# Designing a minibinder against a nucleotidyltransferase family protein

The target was a nucleotidyltransferase family protein, possibly a single domain of it.

Target sequence: MSHVPPALFVALTELVPELHVHCAEPWCLIGSAGALLLGADVGVADVDVLVSRADADVLMTRWADRRDASHAPADGDRFRSHFARFRFPGLPVEVMGGLELDAGEGWQPVSPGKLVLVGLQGLAVPVPALDEQIRIFESFGRDKDRARAAALRKLRQPPSVLPIVSSS

The target's site included a helix carrying His20 and Val21, the loop after it, two strands joined by a turn at Gln121 and Gly122, and a stretch near the C-terminus. The 80-residue binder faced this surface with two helices and their connecting loop.

Starting binder: MKIKEQIERAIEQIKELLKKEKLSPWVEEIIKNMLLIAKENGDKEKAEIVKELFEKIEKVKGDKELRIKYFNEYAELLLK

In silico complex, binder last:
Amino acid sequence: MSHVPPALFVALTELVPELHVHCAEPWCLIGSAGALLLGADVGVADVDVLVSRADADVLMTRWADRRDASHAPADGDRFRSHFARFRFPGLPVEVMGGLELDAGEGWQPVSPGKLVLVGLQGLAVPVPALDEQIRIFESFGRDKDRARAAALRKLRQPPSVLPIVSSS
Amino acid sequence: MKIKEQIERAIEQIKELLKKEKLSPWVEEIIKNMLLIAKENGDKEKAEIVKELFEKIEKVKGDKELRIKYFNEYAELLLK
């Protein structure tokens, strides 16, 4: 079993089944949780979920009583999405519907090409494959993103998790 | 956590994916994850059941009703 912090495991235990039930389109965890689930040595303070815009609308309706409306996303000149933050046990969850990045060439979708399914005590947790996560973090380009990409680069061998899933 | 509870989680996720109109490649991958769970826990009987399930599901690609039928049959075996 990977060394997943207890707070993250508690959040995923409630979050992941809900996402499997309610998302009609492919989804995945990105950010530090996605990196940690592949084995990167990074801290995780929240869970970032990448979904379609339509699925974000469904989740916002179903999770209305969890919504933390006092929180607004940062870096709006570089990132945009159909965004909401939700209270979950363990860690807060941030949903980004149709996430886009403007790295100076106009708005472009953040689209992982390949996902892998991480097994976590029976939970099936999709995250971008190793090289996809590195590419995405490097495109985001903040100091924390480069650090996470570096942590992932140290794993340049097949992960011990389920690396064979192609979900696109 | 007990192997049975981990298998129950995997089974519930497959059930949700099998309800959707479009075929999901995650069904087969979660079956592979159940195999890893059984092997890591030394449960040879469950490992054989999961291998057989995977083979049956592969043979009926595109037949949603048969995939659901076979899955339910093997899920009962795995939970007992």

All structures and outcomes described here were model predictions, with no experiment behind them. Each variant was built on the running best and compared with it.

## The two helices against the target's strands

The Glu29Pro variant's predicted engagement with the target intensified. In the binder's second helix, Glu29 had only grazed target Leu117. Proline packed against target Ile164, as did binder Trp26. A compact, nonpolar ring plausibly suited these greasy neighbors better than a carboxylate. This variant became the running best.

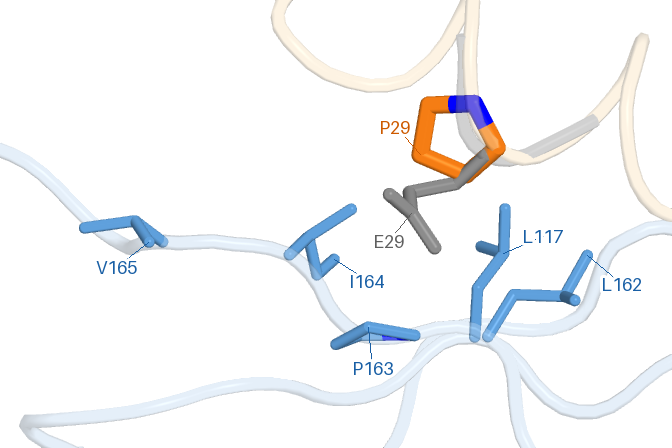
Glu29Pro near target Leu117 and Ile164, with the old side chain in gray, the new one in orange and target residues in blue. Throughout, dashed lines are the polar contacts of just the one model drawn; only those that persist from model to model count as bonds in the text.

The predicted effect of Ala10Ile on binding was strongly negative. Ala10, in the first helix, had lightly touched target Gly122. Isoleucine packed there, but binder Gln13 lost its packing on target Ala124, and binder Trp26 lost target His20 and Trp27. The extra bulk may have pushed the helix off the turn. Alanine stayed.

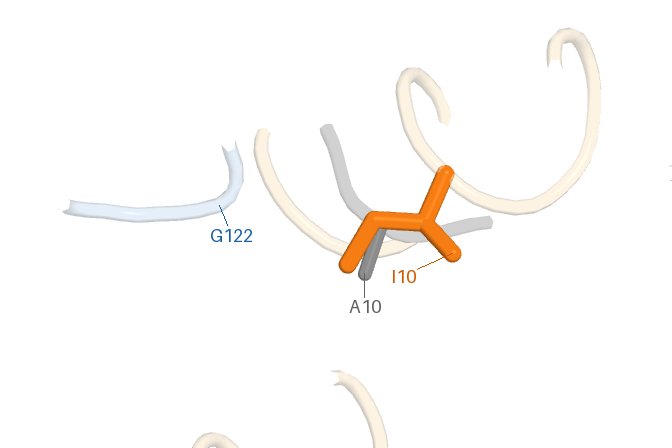
Ala10Ile beside target Gly122.

Glu16Asp + Asn33Lys looked like a long step backward in the predictions and was dropped. Binder Glu16 had rested on target Val21, and binder Asn33 on target Leu162, but the variant could not be placed with confidence. Shorter reach at 16 or a charge among hydrophobic residues at 33 could have been responsible.

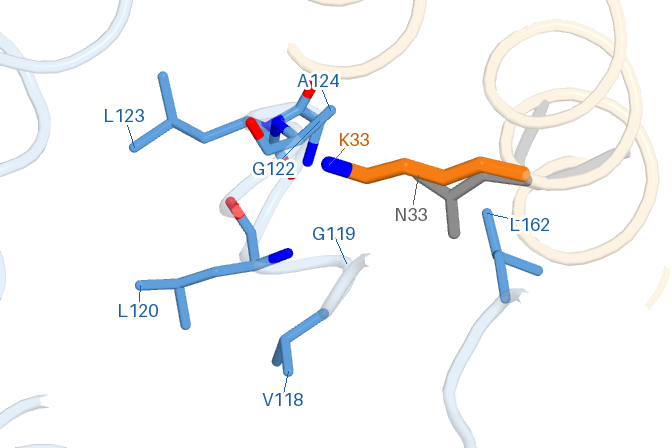
Asn33Lys laid onto the earlier design's pose, near target Gly119, Ala124 and Leu162.

## The first helix and the connecting loop

The model estimated that Gln6Ile sharply diminished binding. Binder Gln6 had lain against target Gln121, and with isoleucine no reliable pose emerged. This polar spot may prefer a long, flexible side chain to a branched, greasy one. The edit was discarded.

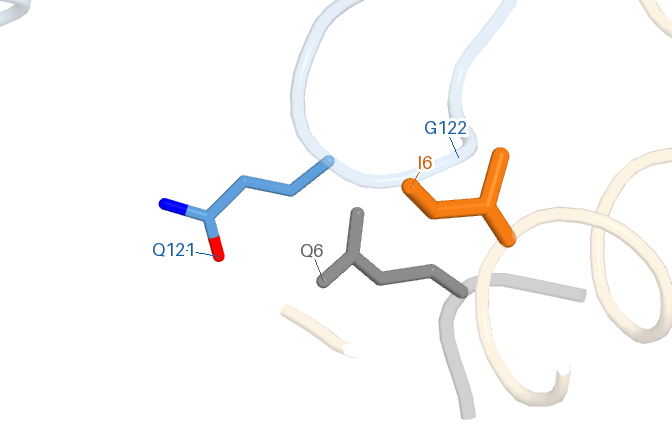
Gln6Ile beside target Gln121 and Gly122.

The Lys20His variant's predicted affinity sank far below the running best. From the binder's loop, Lys20 had hydrogen-bonded to the backbone of target His20, Val21 and Cys23. A lysine amine suits the exposed carbonyls at the end of a helix. Histidine, shorter and mostly neutral, probably could not fill that role, and the binder's placement became uncertain. Lysine stayed.

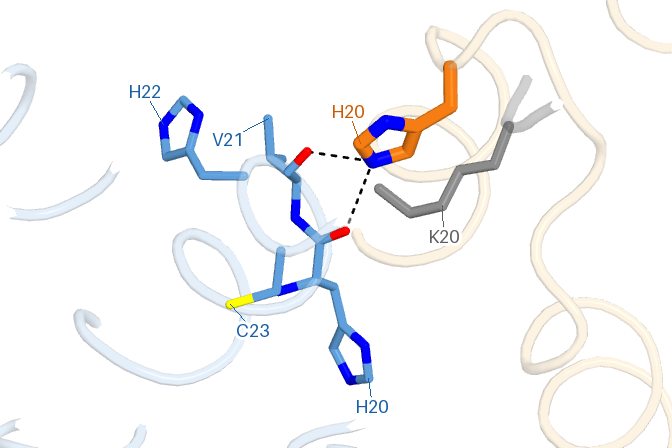
Lys20His near target His20, Val21 and Cys23.

With Ala10Arg + Pro25Ser, predicted engagement faded drastically, and neither edit was kept. Binder Ala10 had only brushed target Gly122, and binder Pro25 target Ile164 and Val165, yet the variant had no dependable pose. Crowding at 10 would fit the isoleucine result, although a looser binder loop could also have contributed.

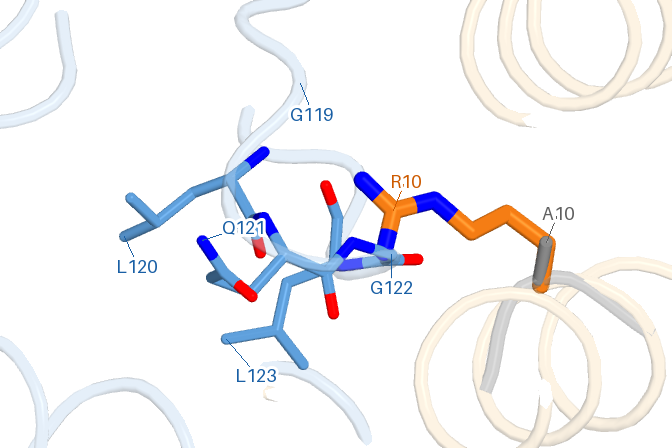
Ala10Arg laid onto the earlier design's pose, beside the target turn from Gly119 to Leu123.

## Around the target's turn

The computed effect of Asn33Leu + Leu36Lys on binding was positive. Binder Asn33 had packed on target Leu162, whereas leucine settled against target Gly119 and Ala124, small residues that leave room for a hydrophobic side chain. Binder position 36 made no lasting contact before or after, and Pro29 lost target Ile164. The contacts pointed toward Leu33, but neither edit was tested alone. Both entered the running best.

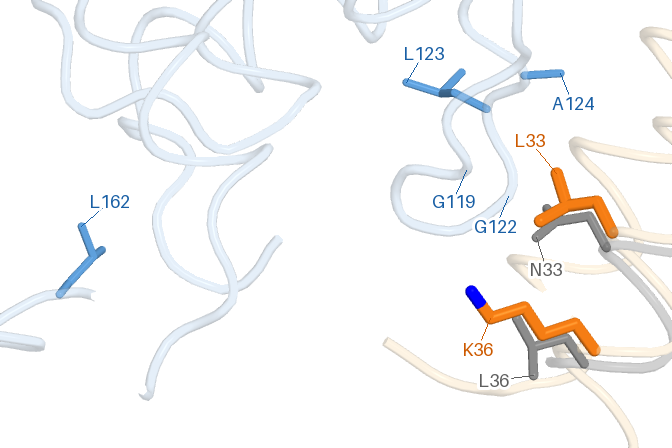
Asn33Leu + Leu36Lys, with target Gly119, Ala124 and Leu162.

Gln13Asn + Leu17Phe appeared to be a major setback in the model and was discarded. Binder Gln13 had hydrogen-bonded to target His20 and the backbone of Gly122 and Ala124, while also packing on Leu123. Binder Leu17 had scarcely reached target His20. The variant yielded no trustworthy pose. Asparagine, one carbon shorter, may have fallen short of the backbone, though the bulky phenylalanine was also a suspect.

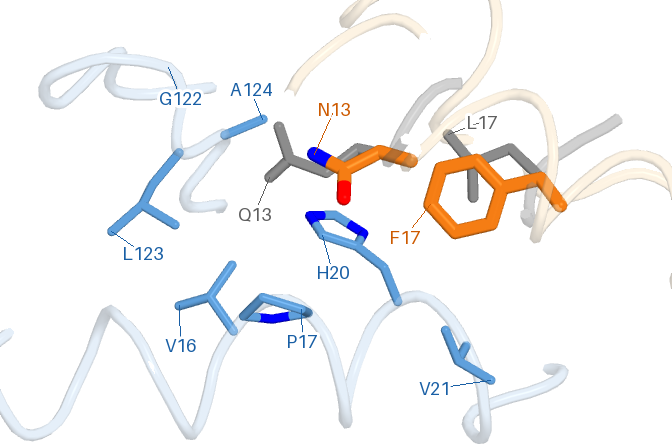
Gln13Asn + Leu17Phe among target His20, Gly122, Leu123 and Ala124.

The model estimated that Gln6Lys + Arg9Ile left binding about unchanged. Binder Lys6 kept the packing on target Gln121 and added a hydrogen bond to it. Binder Ile9 still packed on target Gly122 and Leu123 but lacked arginine's hydrogen bond to the Gln121 backbone. Gain and loss may have canceled, and the running best stood.

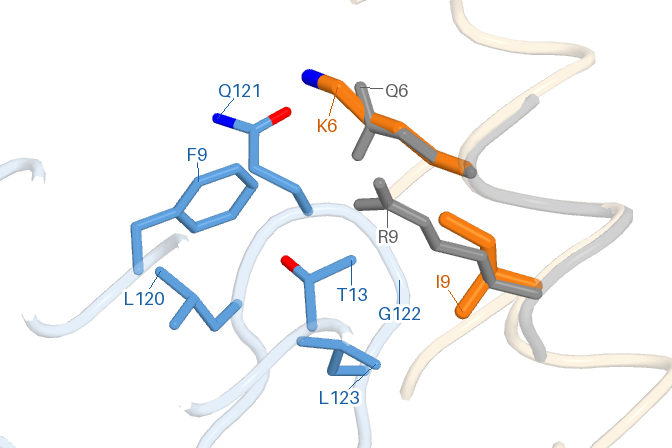
Gln6Lys + Arg9Ile around target Gln121, Gly122 and Leu123.

## The hydrophobic patch and the end of the target's helix

The predicted affinity of Trp26Phe + Lys32Gln rose above the running best. Binder Trp26 had packed on target His20, Pro26, Trp27, Leu117 and Pro126. Phenylalanine kept these except Leu117 and added Leu115 and Ile164, while Gln32 merely skimmed target Leu162.

Elsewhere, binder Pro25 gained target Pro26, Pro29 regained target Ile164, and Met1 formed a backbone hydrogen bond to target Gln121, although Gln13 lost its bond to target His20. The smaller ring may have seated the helix more snugly, but its share was not isolated. Both edits were carried forward.

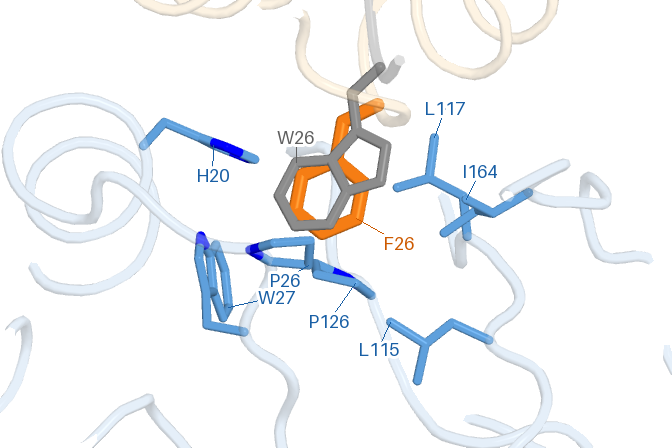
Trp26Phe among target His20, Pro26, Trp27, Leu115, Leu117, Pro126 and Ile164.

The Lys20Glu variant's modelled engagement faded. Glutamate could not donate lysine's hydrogen bonds to the backbone of target His20, Val21 and Cys23, and it held no stable contact. Binder Lys22 also lost its salt bridge with target Glu25. The carbonyls presumably disfavored a negative charge, and the edit was dropped.

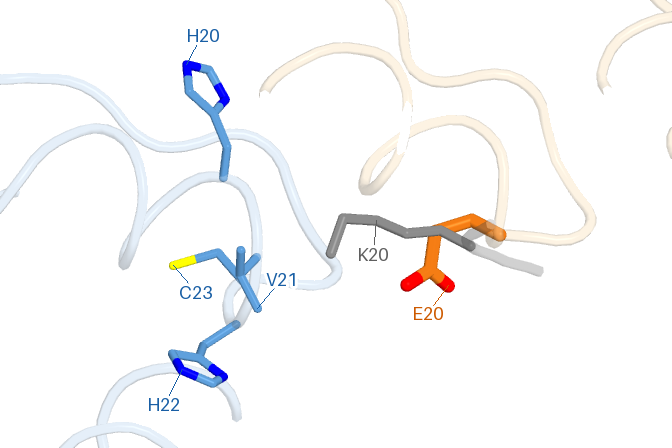
Lys20Glu near target His20, Val21 and Cys23.

The predicted effect of Gln13Phe + Leu17Lys was strongly negative. Binder Phe13 packed on target Pro17 and His20 but gave up glutamine's backbone bonds to Gly122 and Ala124. Binder Lys17 reached target Val21 and bonded to the Cys23 backbone, while binder Lys20 lost its bonds to target His20 and Cys23, and Lys22 its salt bridge. The new contacts apparently could not replace the old network, so neither edit was kept.

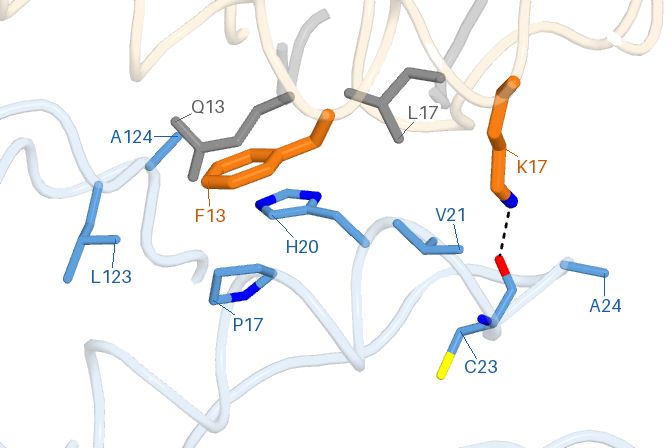
Gln13Phe + Leu17Lys near target Pro17, His20, Val21, Cys23 and Ala124.

Met1His + Phe26Leu looked like a step backward in the predictions and was set aside. Binder His1 lost methionine's packing and backbone bond with target Gln121. Of phenylalanine's partners on the target, Leu26 retained only Ile164, suggesting that it was too small to span the patch. Either loss could have mattered.

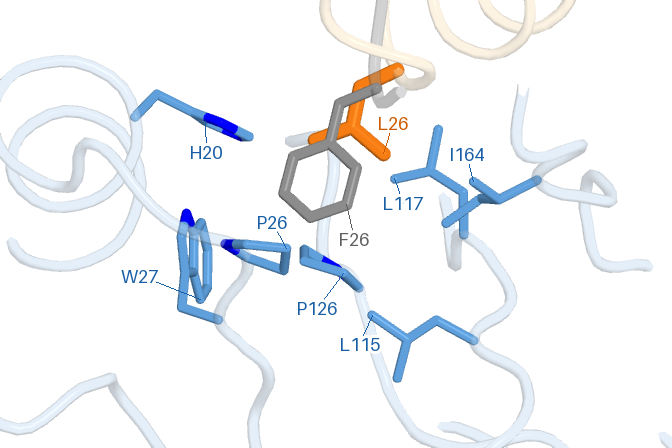
Phe26Leu near target His20, Trp27, Leu115, Pro126 and Ile164.

## The edges of the interface

The model estimated that Ala10Asp + Lys36Leu greatly diminished binding. In the running best, binder Lys36 now hydrogen-bonded to target Ser160, whereas leucine only grazed Val161. Binder Asp10 made faint contact with target Gly122 and Leu123, and binder Met1, Lys20 and Phe26 each lost a contact. An unpaired charge at the turn and the missing Ser160 bond were both plausible causes. The pair was discarded.

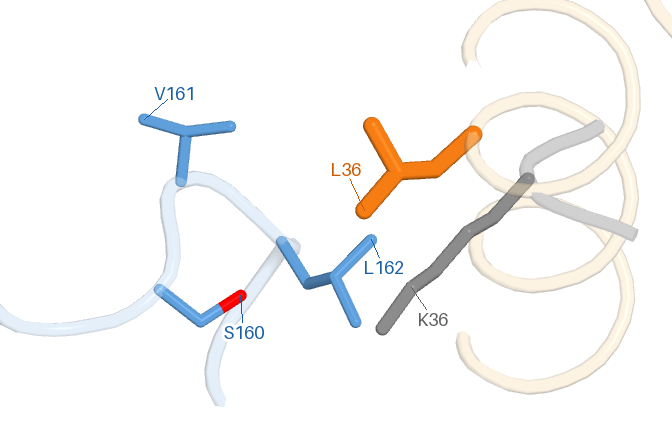
Lys36Leu beside target Ser160, Val161 and Leu162.

The predicted affinity of Ala10Met + Lys20Arg fell below the running best, and neither edit was kept. Binder Met10 packed on target Gly122, but binder Gln13 lost both backbone bonds, again suggesting crowding. Binder Arg20 bonded to the backbone of target Cys23 and Ala24, abandoning His20 and Val21. New packing by binder Phe26 and Pro29 on target Val165 evidently did not compensate.

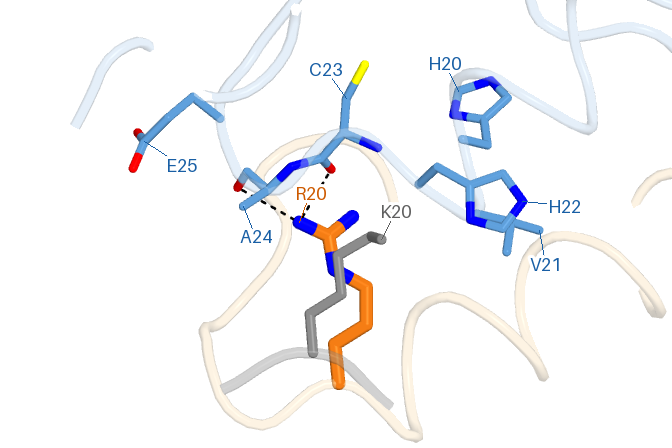
Lys20Arg beside the target segment from His20 to Glu25.

## The whole interface

The best design overall carried Trp26Phe + Glu29Pro + Lys32Gln + Asn33Leu + Leu36Lys. It was predicted to bind far better than the start, with a confidently modelled interface.

Final binder: MKIKEQIERAIEQIKELLKKEKLSPFVEPIIQLMLKIAKENGDKEKAEIVKELFEKIEKVKGDKELRIKYFNEYAELLLK

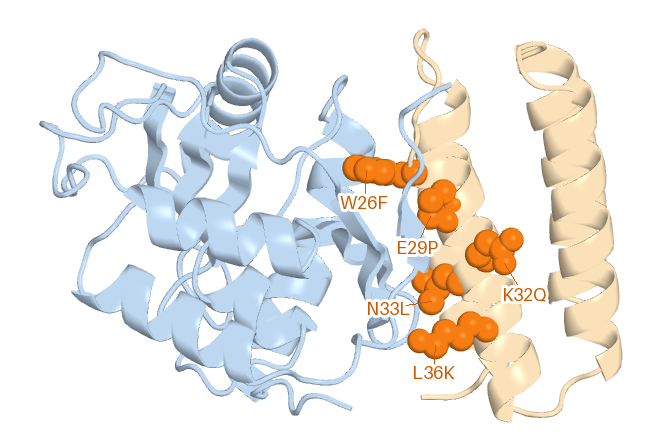
The final complex, with the target in pale blue, the binder in pale orange and side chains that differ from the start as orange spheres.

The predictions favored a hydrophobic face on the binder's second helix: an aromatic ring at 26 near target Trp27 and Pro126, proline at 29 against target Leu117 and Ile164, and leucine at 33 over target Gly119 and Ala124. They also favored polar side chains that reached the target's backbone, with glutamine at 13 for Gly122 and Ala124, and lysine at 20 for the end of the helix. At the margins, the preferred design kept binder Met1 and a long polar residue at 6 on target Gln121, Lys22 on target Glu25, and Lys36 on target Ser160.

The predictions argued against isoleucine at binder position 6, anything larger than alanine at 10, and replacing Gln13 or Lys20, although several of those edits were seen only in pairs. Added packing tended not to help when it displaced the hydrogen bonds to the target's backbone.